A phenylalanine on a helix marked the site, with a glutamate-bearing helical face on one side and an acidic loop nearby. The target was a DUF6894 family protein from Qipengyuania, possibly a single domain of it, and the binder was an antibody Fv. All structures and binding effects here, however believable, were computed rather than measured.

Target sequence: MDTSMPRYFFDLHDNFTETDDLGTELLDDPAARIAAVQFAGEVLKNEPEILEVGTLQIDARDTEGNILFTVDIRLKDRR

Starting Fv: VH: QVQLQQSGPELVRPGVSVKISCKGSGYYTIIFNAHWVKQSHAESLEWIGVINFFFRSKNYNQKFKDKATMTVDISSSTAYLELARLTSEDSAIYYCARIRPSPPYSDYWGQGTLVTVSS VL: DIVMTQTPKFLLVSAGDKVTITCKASQSIDNYLTWYQQKPGQSPKLLIYYDNYKHTGVPDRFTGSGYGTDFTFTISTVQAEDLAVYFCQQHLKGPLTFGGGTKVEIK

In silico complex, binder last:
Amino acid sequence: MDTSMPRYFFDLHDNFTETDDLGTELLDDPAARIAAVQFAGEVLKNEPEILEVGTLQIDARDTEGNILFTVDIRLKDRR
Amino acid sequence: QVQLQQSGPELVRPGVSVKISCKGSGYYTIIFNAHWVKQSHAESLEWIGVINFFFRSKNYNQKFKDKATMTVDISSSTAYLELARLTSEDSAIYYCARIRPSPPYSDYWGQGTLVTVSS
Amino acid sequence: DIVMTQTPKFLLVSAGDKVTITCKASQSIDNYLTWYQQKPGQSPKLLIYYDNYKHTGVPDRFTGSGYGTDFTFTISTVQAEDLAVYFCQQHLKGPLTFGGGTKVEIK
């Protein structure tokens, strides 16, 4: 394992909060941004009903606990 | 509402490998971590490690690092534990589990897979 | 590794008795302590998490207490259906570690 790779944590928020306590080593912040979007996509693919109760939010955190960016997805009902 | 179904019992000879499966069904099973636990007898539970389904990040108990390999298949919602070069000391029940660290706290366990290494 | 020392290893009791099980951690785990019940032929079942919070549906007779290194699990009036092995587990630091278990049998 390369000891220079930063570790990122991806928390999922919908009806519940699923905190990531394992984390993932990724190359840099741009790579983590892509990973967060891909994670959101996989969640939506496997659980499309998740947006029927509101929004899906994924927070990417660093090792110090700072939220670096958020992927926020919502389905708006136009009637 | 999460249910974990493990593969059936294995009776194997020493020196071979075995691969145990743990299929999740229900809400969000593929996006959370899978834990593996070994039970050698009624009073011996040992944590083997944890793997994340999407990121494939892993953390092994050092004791099992050369014995166990954890993998996942997202498309089938299945986690795998492979045990190498089996000996009689590997005879045990192996559990998969999903353990939530955040409230509301809950965990889900598979039914266990008995591995018996014959002489 | 954090070693969890669980005592006693075995209890033979009568229905209605009080059961007390102790876990001692080799270093502080704050309140990151979980108690499991494993009935014969079944998977472990969560009873108590974060030292003293009852999981949904757990009867009032089951309680936990402690902080740091010394933890206690109590069944105030044991019932026949409480025949099981009970385990503590710390989840502060990996590797996650279990106590050695306490087998509770009812006369």

Numbering runs sequentially along each chain, without an antibody scheme. The heavy chain made the starting contacts. Its CDR-H1 and CDR-H2 met that phenylalanine, target Phe39, while CDR-H3 lay along the loop holding target Glu18 and Asp21. Each design was built on and compared with the template, the best design up to that point.

Design 1 changed heavy Phe32 to Met, Phe54 to Leu and Phe55 to Leu. The first had rested on target Glu18, the second on target Gln38, Phe39 and Glu42, and the third on target Phe10, Thr24 and Phe39. The set was predicted to be severely damaging. No reliable pose emerged, perhaps because leucines could not cover the surface that flat rings had.

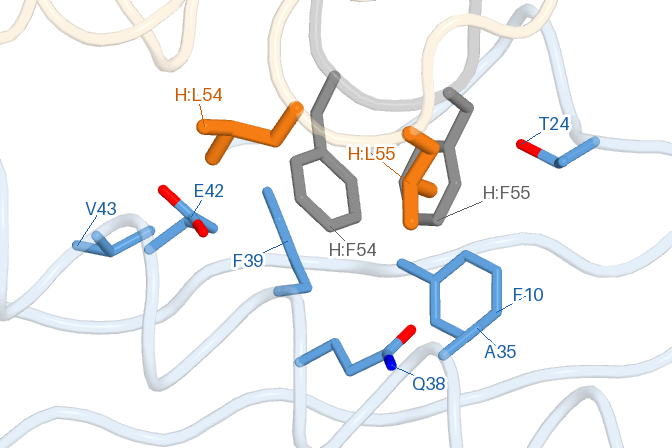
Heavy Phe54 and Phe55 to Leu near target Phe10 and Phe39, with old side chains gray, new ones orange and target residues blue. The close-ups each come from a single predicted structure, whose polar contacts are dashed; the discussion ignores those that don't recur across predictions.

Design 2 combined heavy Asn33 to Thr, Phe55 to Tyr and Ser57 to Asp. Asn33 had grazed target Asp21 and Leu22, while Ser57, near the Phe55 ring, had hydrogen-bonded to target Thr24 and the Gly23 backbone. It came out far behind in the prediction. The binder could not be placed with confidence, leaving the cause unclear.

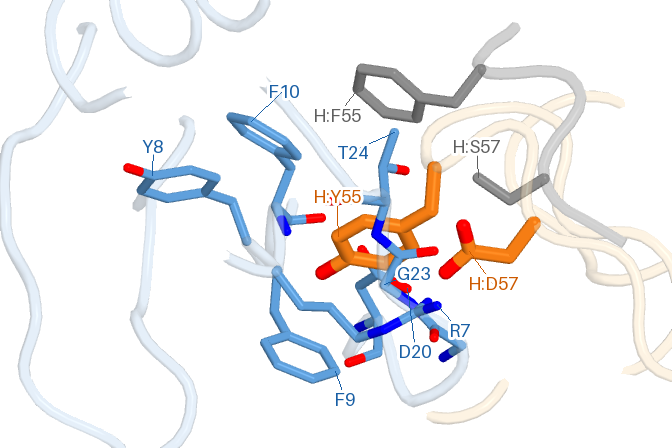
Heavy Phe55 to Tyr and Ser57 to Asp, overlaid on the template's pose near target Phe10, Gly23 and Thr24.

Design 3 changed heavy Phe32 to Tyr, Asn52 to Leu and Phe54 to Thr. The rings had lain against target Glu18 and the helix, respectively, and Asn52 had brushed target Leu22. The prediction again put the result far behind. With no dependable pose to inspect, losing the ring at heavy 54 was only a plausible explanation.

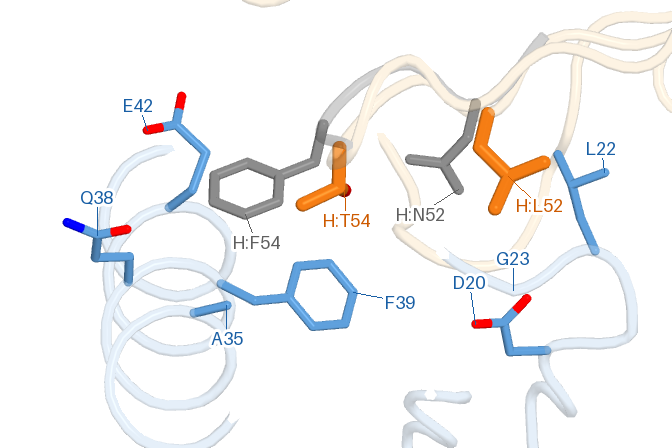
Heavy Asn52 to Leu and Phe54 to Thr, overlaid on the template's pose near target Leu22 and Phe39.

Design 4 changed heavy Tyr28 to His, Ile31 to Ala and Arg100 to Val. Tyr28 had hydrogen-bonded to target Asp14 and touched Glu47 and Ile50; Ile31 had met target Phe39, and Arg100 had formed a salt bridge with target Glu18. The combination was predicted to be advantageous and became the template. Heavy His28 lay against target Leu12 and hydrogen-bonded to Asp14, Glu18 and, through a backbone contact, Glu47. Heavy Ala31 and Val100 still touched their partners, and heavy Tyr27 gained target Phe16. Histidine's two ring nitrogens may have suited the acidic surroundings well enough to offset the lost bridge.

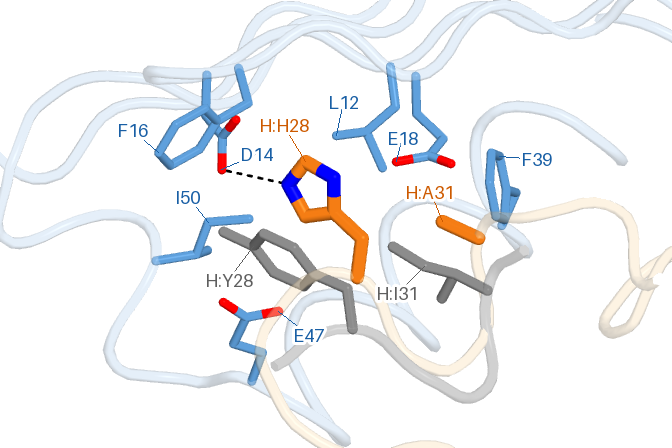
Heavy Tyr28 to His and Ile31 to Ala near target Asp14, Glu18, Phe39 and Glu47.

Design 5 introduced heavy Asn52 to His, heavy Pro101 to Lys and light Gly94 to Ser. Asn52 had skimmed target Leu22, Pro101 had rested on target Asp21, and Gly94 had no lasting contact. It came out ahead in the prediction, and all three changes were kept. Heavy His52 reached target Phe39, heavy Lys101 only grazed target Asp21, and light Ser94 stayed out of contact. Another ring against Phe39 and a positive charge near the acidic loop could both have helped.

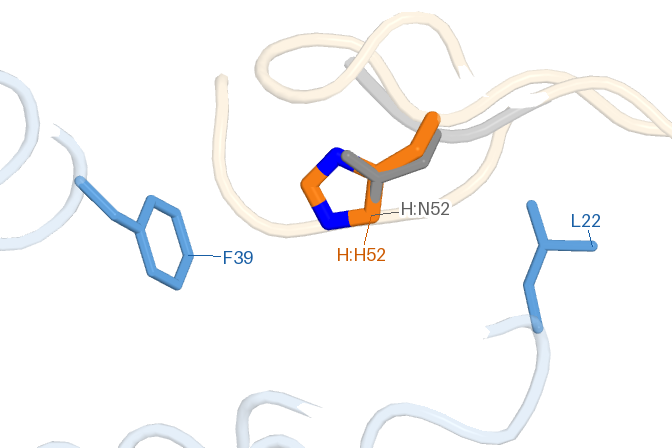
Heavy Asn52 to His beside target Leu22 and Phe39.

Design 6 changed heavy Ile30 to Val and Asn33 to Lys. In the template, these had touched target Glu42 and Val43, and target Leu22, respectively. The pair was predicted to be advantageous and was carried forward. Heavy Val30 added target Phe39 and Asn46. Heavy Lys33 kept target Leu22 while bridging to Asp21 and hydrogen-bonding to the Thr19 backbone. Lysine probably fitted because it offers both a greasy stem and a charged tip.

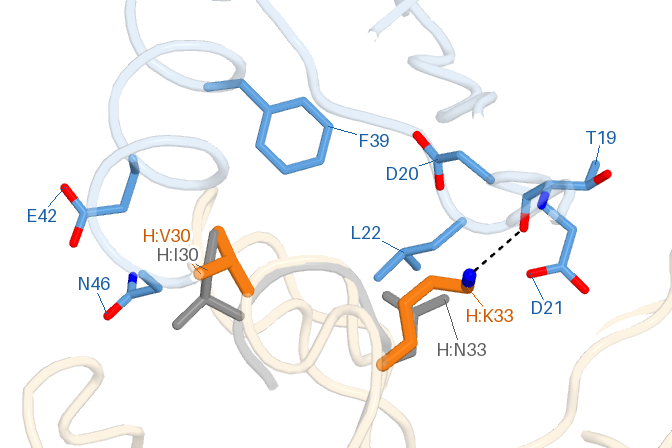
Heavy Ile30 to Val and Asn33 to Lys near target Thr19, Asp21, Leu22 and Phe39.

Design 7 changed heavy Phe54 to Tyr, Arg98 to Leu and Ser102 to Thr. Phe54 had covered the helix, Arg98 by now formed a salt bridge with target Glu18, and Ser102 had touched target Thr17 and hydrogen-bonded to Thr19. Heavy damage was predicted. Heavy Tyr54 lost target Gln38, heavy Leu98 made no steady contact, and heavy Thr102 bonded to the target Thr17 backbone instead. Although heavy Lys33 picked up target Glu18, other CDR-H1 contacts loosened. Removing the arginine was a likely contributor.

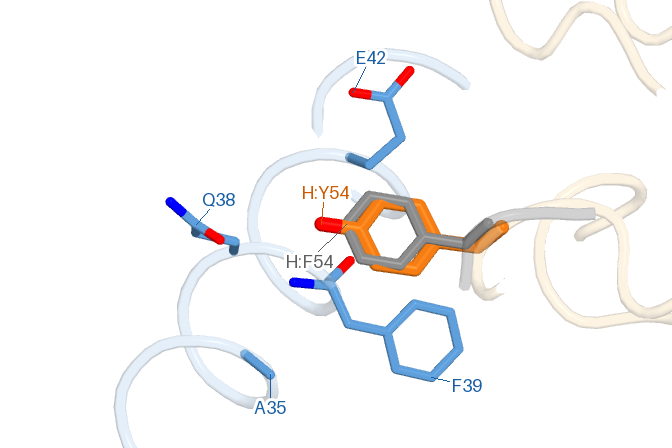
Heavy Phe54 to Tyr beside target Gln38, Phe39 and Glu42.

Design 8 paired heavy Phe55 to Tyr with Arg98 to Ile, at positions that had held target Phe10, Thr24 and Phe39, and target Glu18, respectively. It fell far behind in the prediction. Heavy Tyr55 kept the ring's contacts and added target Ala35, whereas heavy Ile98 lost touch with the target. This again suggested that the salt bridge mattered, though the tyrosine's hydroxyl might also have been costly.

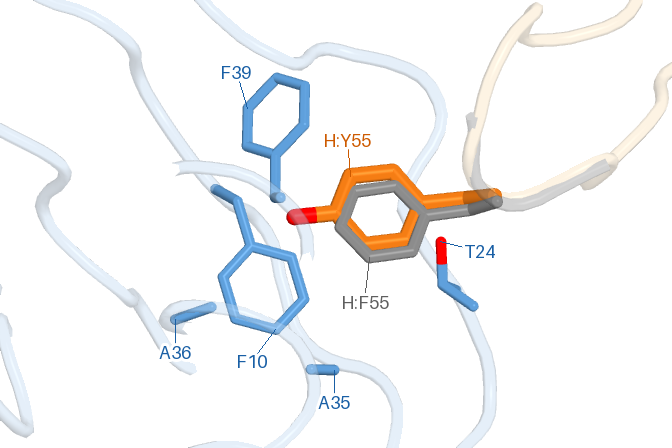
Heavy Phe55 to Tyr among target Phe10, Thr24, Ala35 and Phe39.

Design 9 changed heavy Phe32 to Met, Lys58 to Thr and Ser102 to Asp. Phe32 no longer had a steady contact, Lys58 had brushed target Leu22, and Ser102 had engaged target Thr17 and Thr19. This set came out ahead in the prediction and became the template. Heavy Met32 and Thr58 made little or no contact, but heavy Asp102 lay along target Thr17, Glu18 and Thr19, hydrogen-bonding to both backbone and side chain of Thr19. Those bonds probably outweighed placing an acid beside an acidic loop.

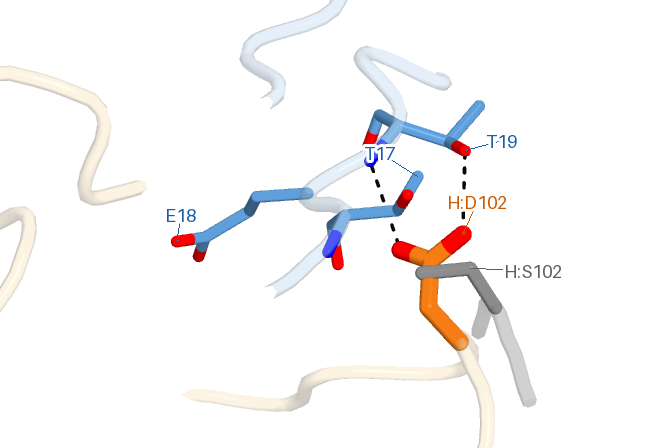
Heavy Ser102 to Asp beside target Thr17, Glu18 and Thr19.

Design 10 changed heavy Val30 to Ile, Ile51 to Val and Thr58 to Asn. Val30 had sat against target Phe39, Glu42, Val43 and Asn46, while the other two had only grazed the target around Leu22. The changes were predicted to be tolerated, with no real gain, so the template stayed. Heavy Ile30 made the same contacts as valine, suggesting that Lys33 had supplied most of design 6's advantage.

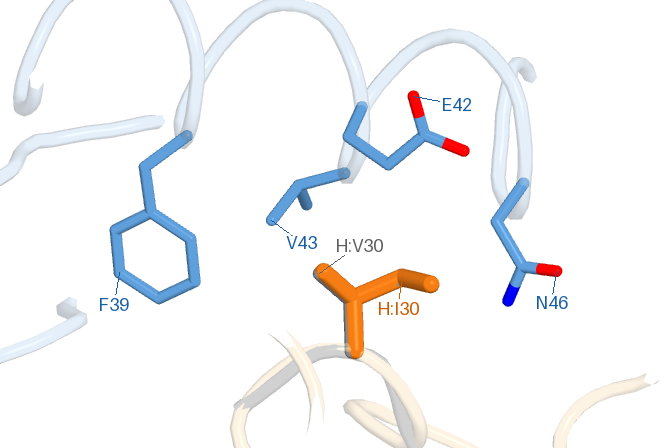
Heavy Val30 to Ile against target Phe39, Glu42, Val43 and Asn46.

Design 11 combined heavy His28 to Tyr, Phe55 to Arg and Asp102 to Leu. His28 had bonded to target Asp14, Glu18 and Glu47, Phe55 had packed between target Phe10 and Phe39, and Asp102 had bonded to target Thr19. The result was predicted to be severely damaging. No trustworthy pose was found, plausibly because polar contacts and hydrophobic packing were disturbed together.

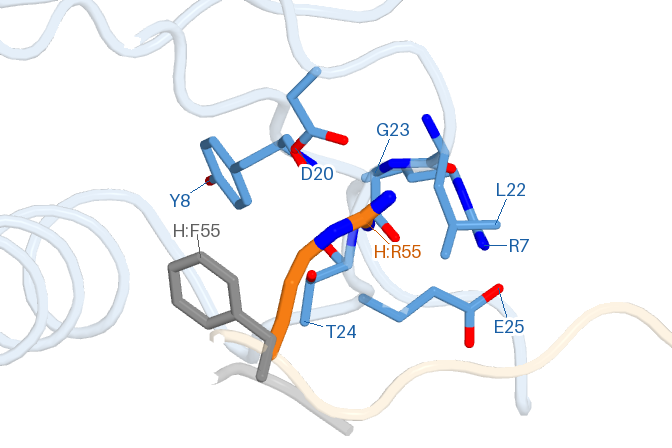
Heavy Phe55 to Arg, overlaid on the template's pose near target Arg7, Leu22 and Thr24.

Design 12 changed heavy Ser57 to Ile and Arg98 to Lys. Ser57 had hydrogen-bonded to target Gly23 and Thr24, and Arg98 had paired with target Glu18. It came out behind in the prediction. Heavy Lys98 preserved the salt bridge, while heavy Ile57 touched target Thr24 but made neither hydrogen bond. The missing hydroxyl was the likelier cause, although lysine may have been an imperfect substitute.

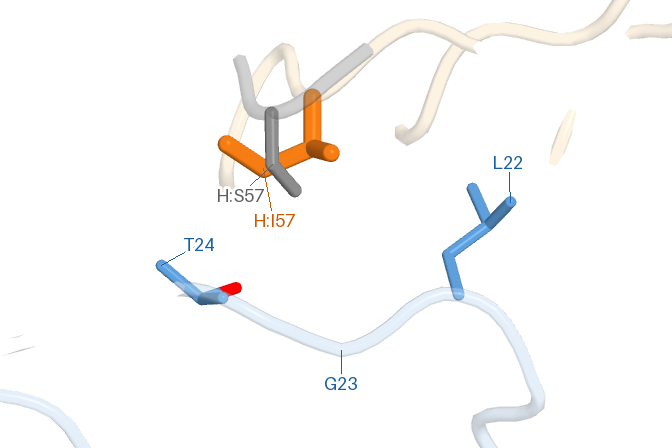
Heavy Ser57 to Ile beside target Leu22, Gly23 and Thr24.

Design 13 changed heavy His28 to Lys, Thr58 to Leu and Lys101 to His. His28 had bonded to the target's acids, Thr58 had skimmed target Arg7 and Leu22, and Lys101 by now bridged to target Asp21. The prediction rated this damaging. Heavy Lys28 formed salt bridges with target Asp14 and Glu18, but heavy His101 and Leu58 made only glancing contact. The new bridges apparently could not make up for the loss of the histidine ring or the Asp21 pairing.

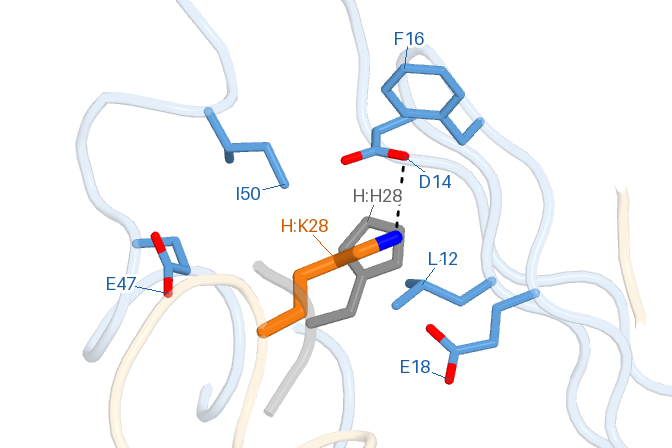
Heavy His28 to Lys near target Leu12, Asp14, Glu18 and Glu47.

Design 14 changed heavy Phe54 to Asp, Phe55 to Gly and Val100 to Ile. The rings had flanked target Phe39, and Val100 had brushed target Thr17 and Glu18. It landed far behind in the prediction. The pose was uncertain, but stripping both rings and putting an acid near target Glu42 were likely liabilities.

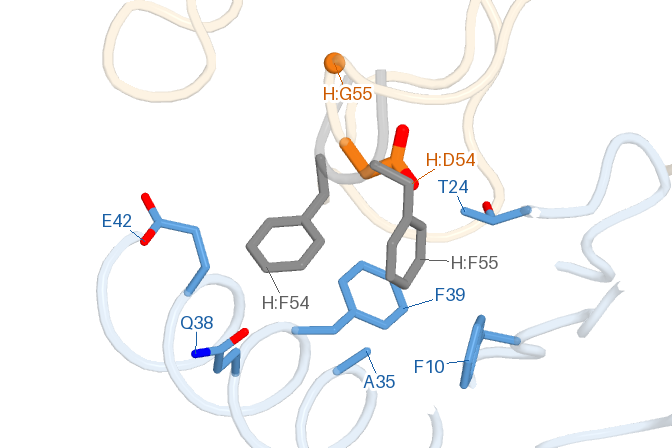
Heavy Phe54 to Asp and Phe55 to Gly, overlaid on the template's pose near target Phe10, Phe39 and Glu42.

Design 15 changed heavy Ala31 to Gly, Ser57 to Arg and Arg98 to Gly. These had held target Phe39, Gly23 and Thr24, and Glu18, respectively. The set was predicted to be severely damaging. Heavy Gly31 scarcely reached the target, heavy Gly98 lost the bridge, and heavy Arg57 gave up its hydrogen bonds and approached target Arg7. Repulsion probably compounded the lost contacts.

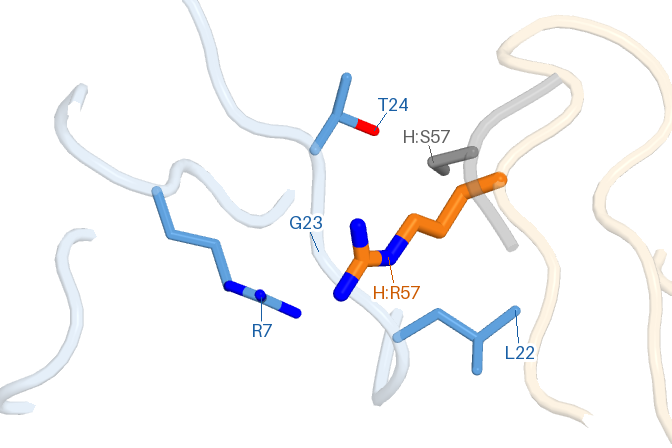
Heavy Ser57 to Arg near target Arg7, Leu22, Gly23 and Thr24.

Design 9 was the best overall, carrying the changes from designs 4, 5 and 6 along with its own. It came out far ahead of the start in the prediction, with a confidently modelled interface.

Final Fv: VH: QVQLQQSGPELVRPGVSVKISCKGSGYHTVAMKAHWVKQSHAESLEWIGVIHFFFRSTNYNQKFKDKATMTVDISSSTAYLELARLTSEDSAIYYCARIVKDPPYSDYWGQGTLVTVSS VL: DIVMTQTPKFLLVSAGDKVTITCKASQSIDNYLTWYQQKPGQSPKLLIYYDNYKHTGVPDRFTGSGYGTDFTFTISTVQAEDLAVYFCQQHLKSPLTFGGGTKVEIK

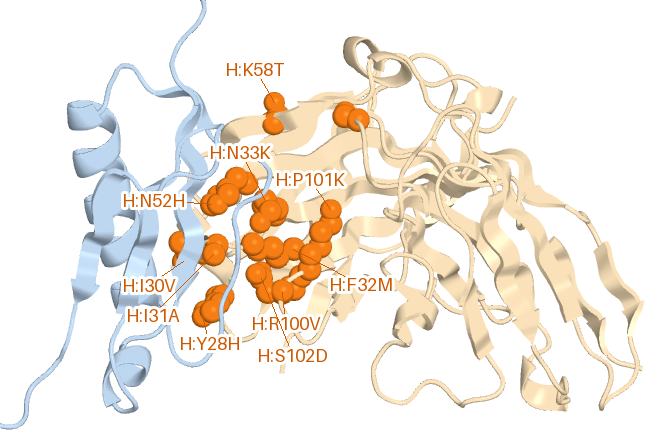
The final complex, with the target pale blue, the binder pale orange and side chains that differ from the start as orange spheres.

The predictions favored hydrophobic cover around target Phe39: phenylalanines at heavy 54 and 55, histidine at 52, alanine at 31, and valine or isoleucine at 30. Along the acidic loop, they favored heavy Arg98 facing target Glu18, heavy Lys33 and Lys101 facing target Asp21, and heavy His28 reaching target Asp14 and Glu18. Short hydrogen-bonding side chains completed the interface, with heavy Ser57 at target Gly23 and Thr24, and heavy Asp102 at target Thr19.

The predictions argued against replacing either phenylalanine, removing the charge at heavy 98, or putting a bulky residue at heavy 57, especially a positive one near target Arg7. Because every design combined changes, these preferences remain inferences about individual positions.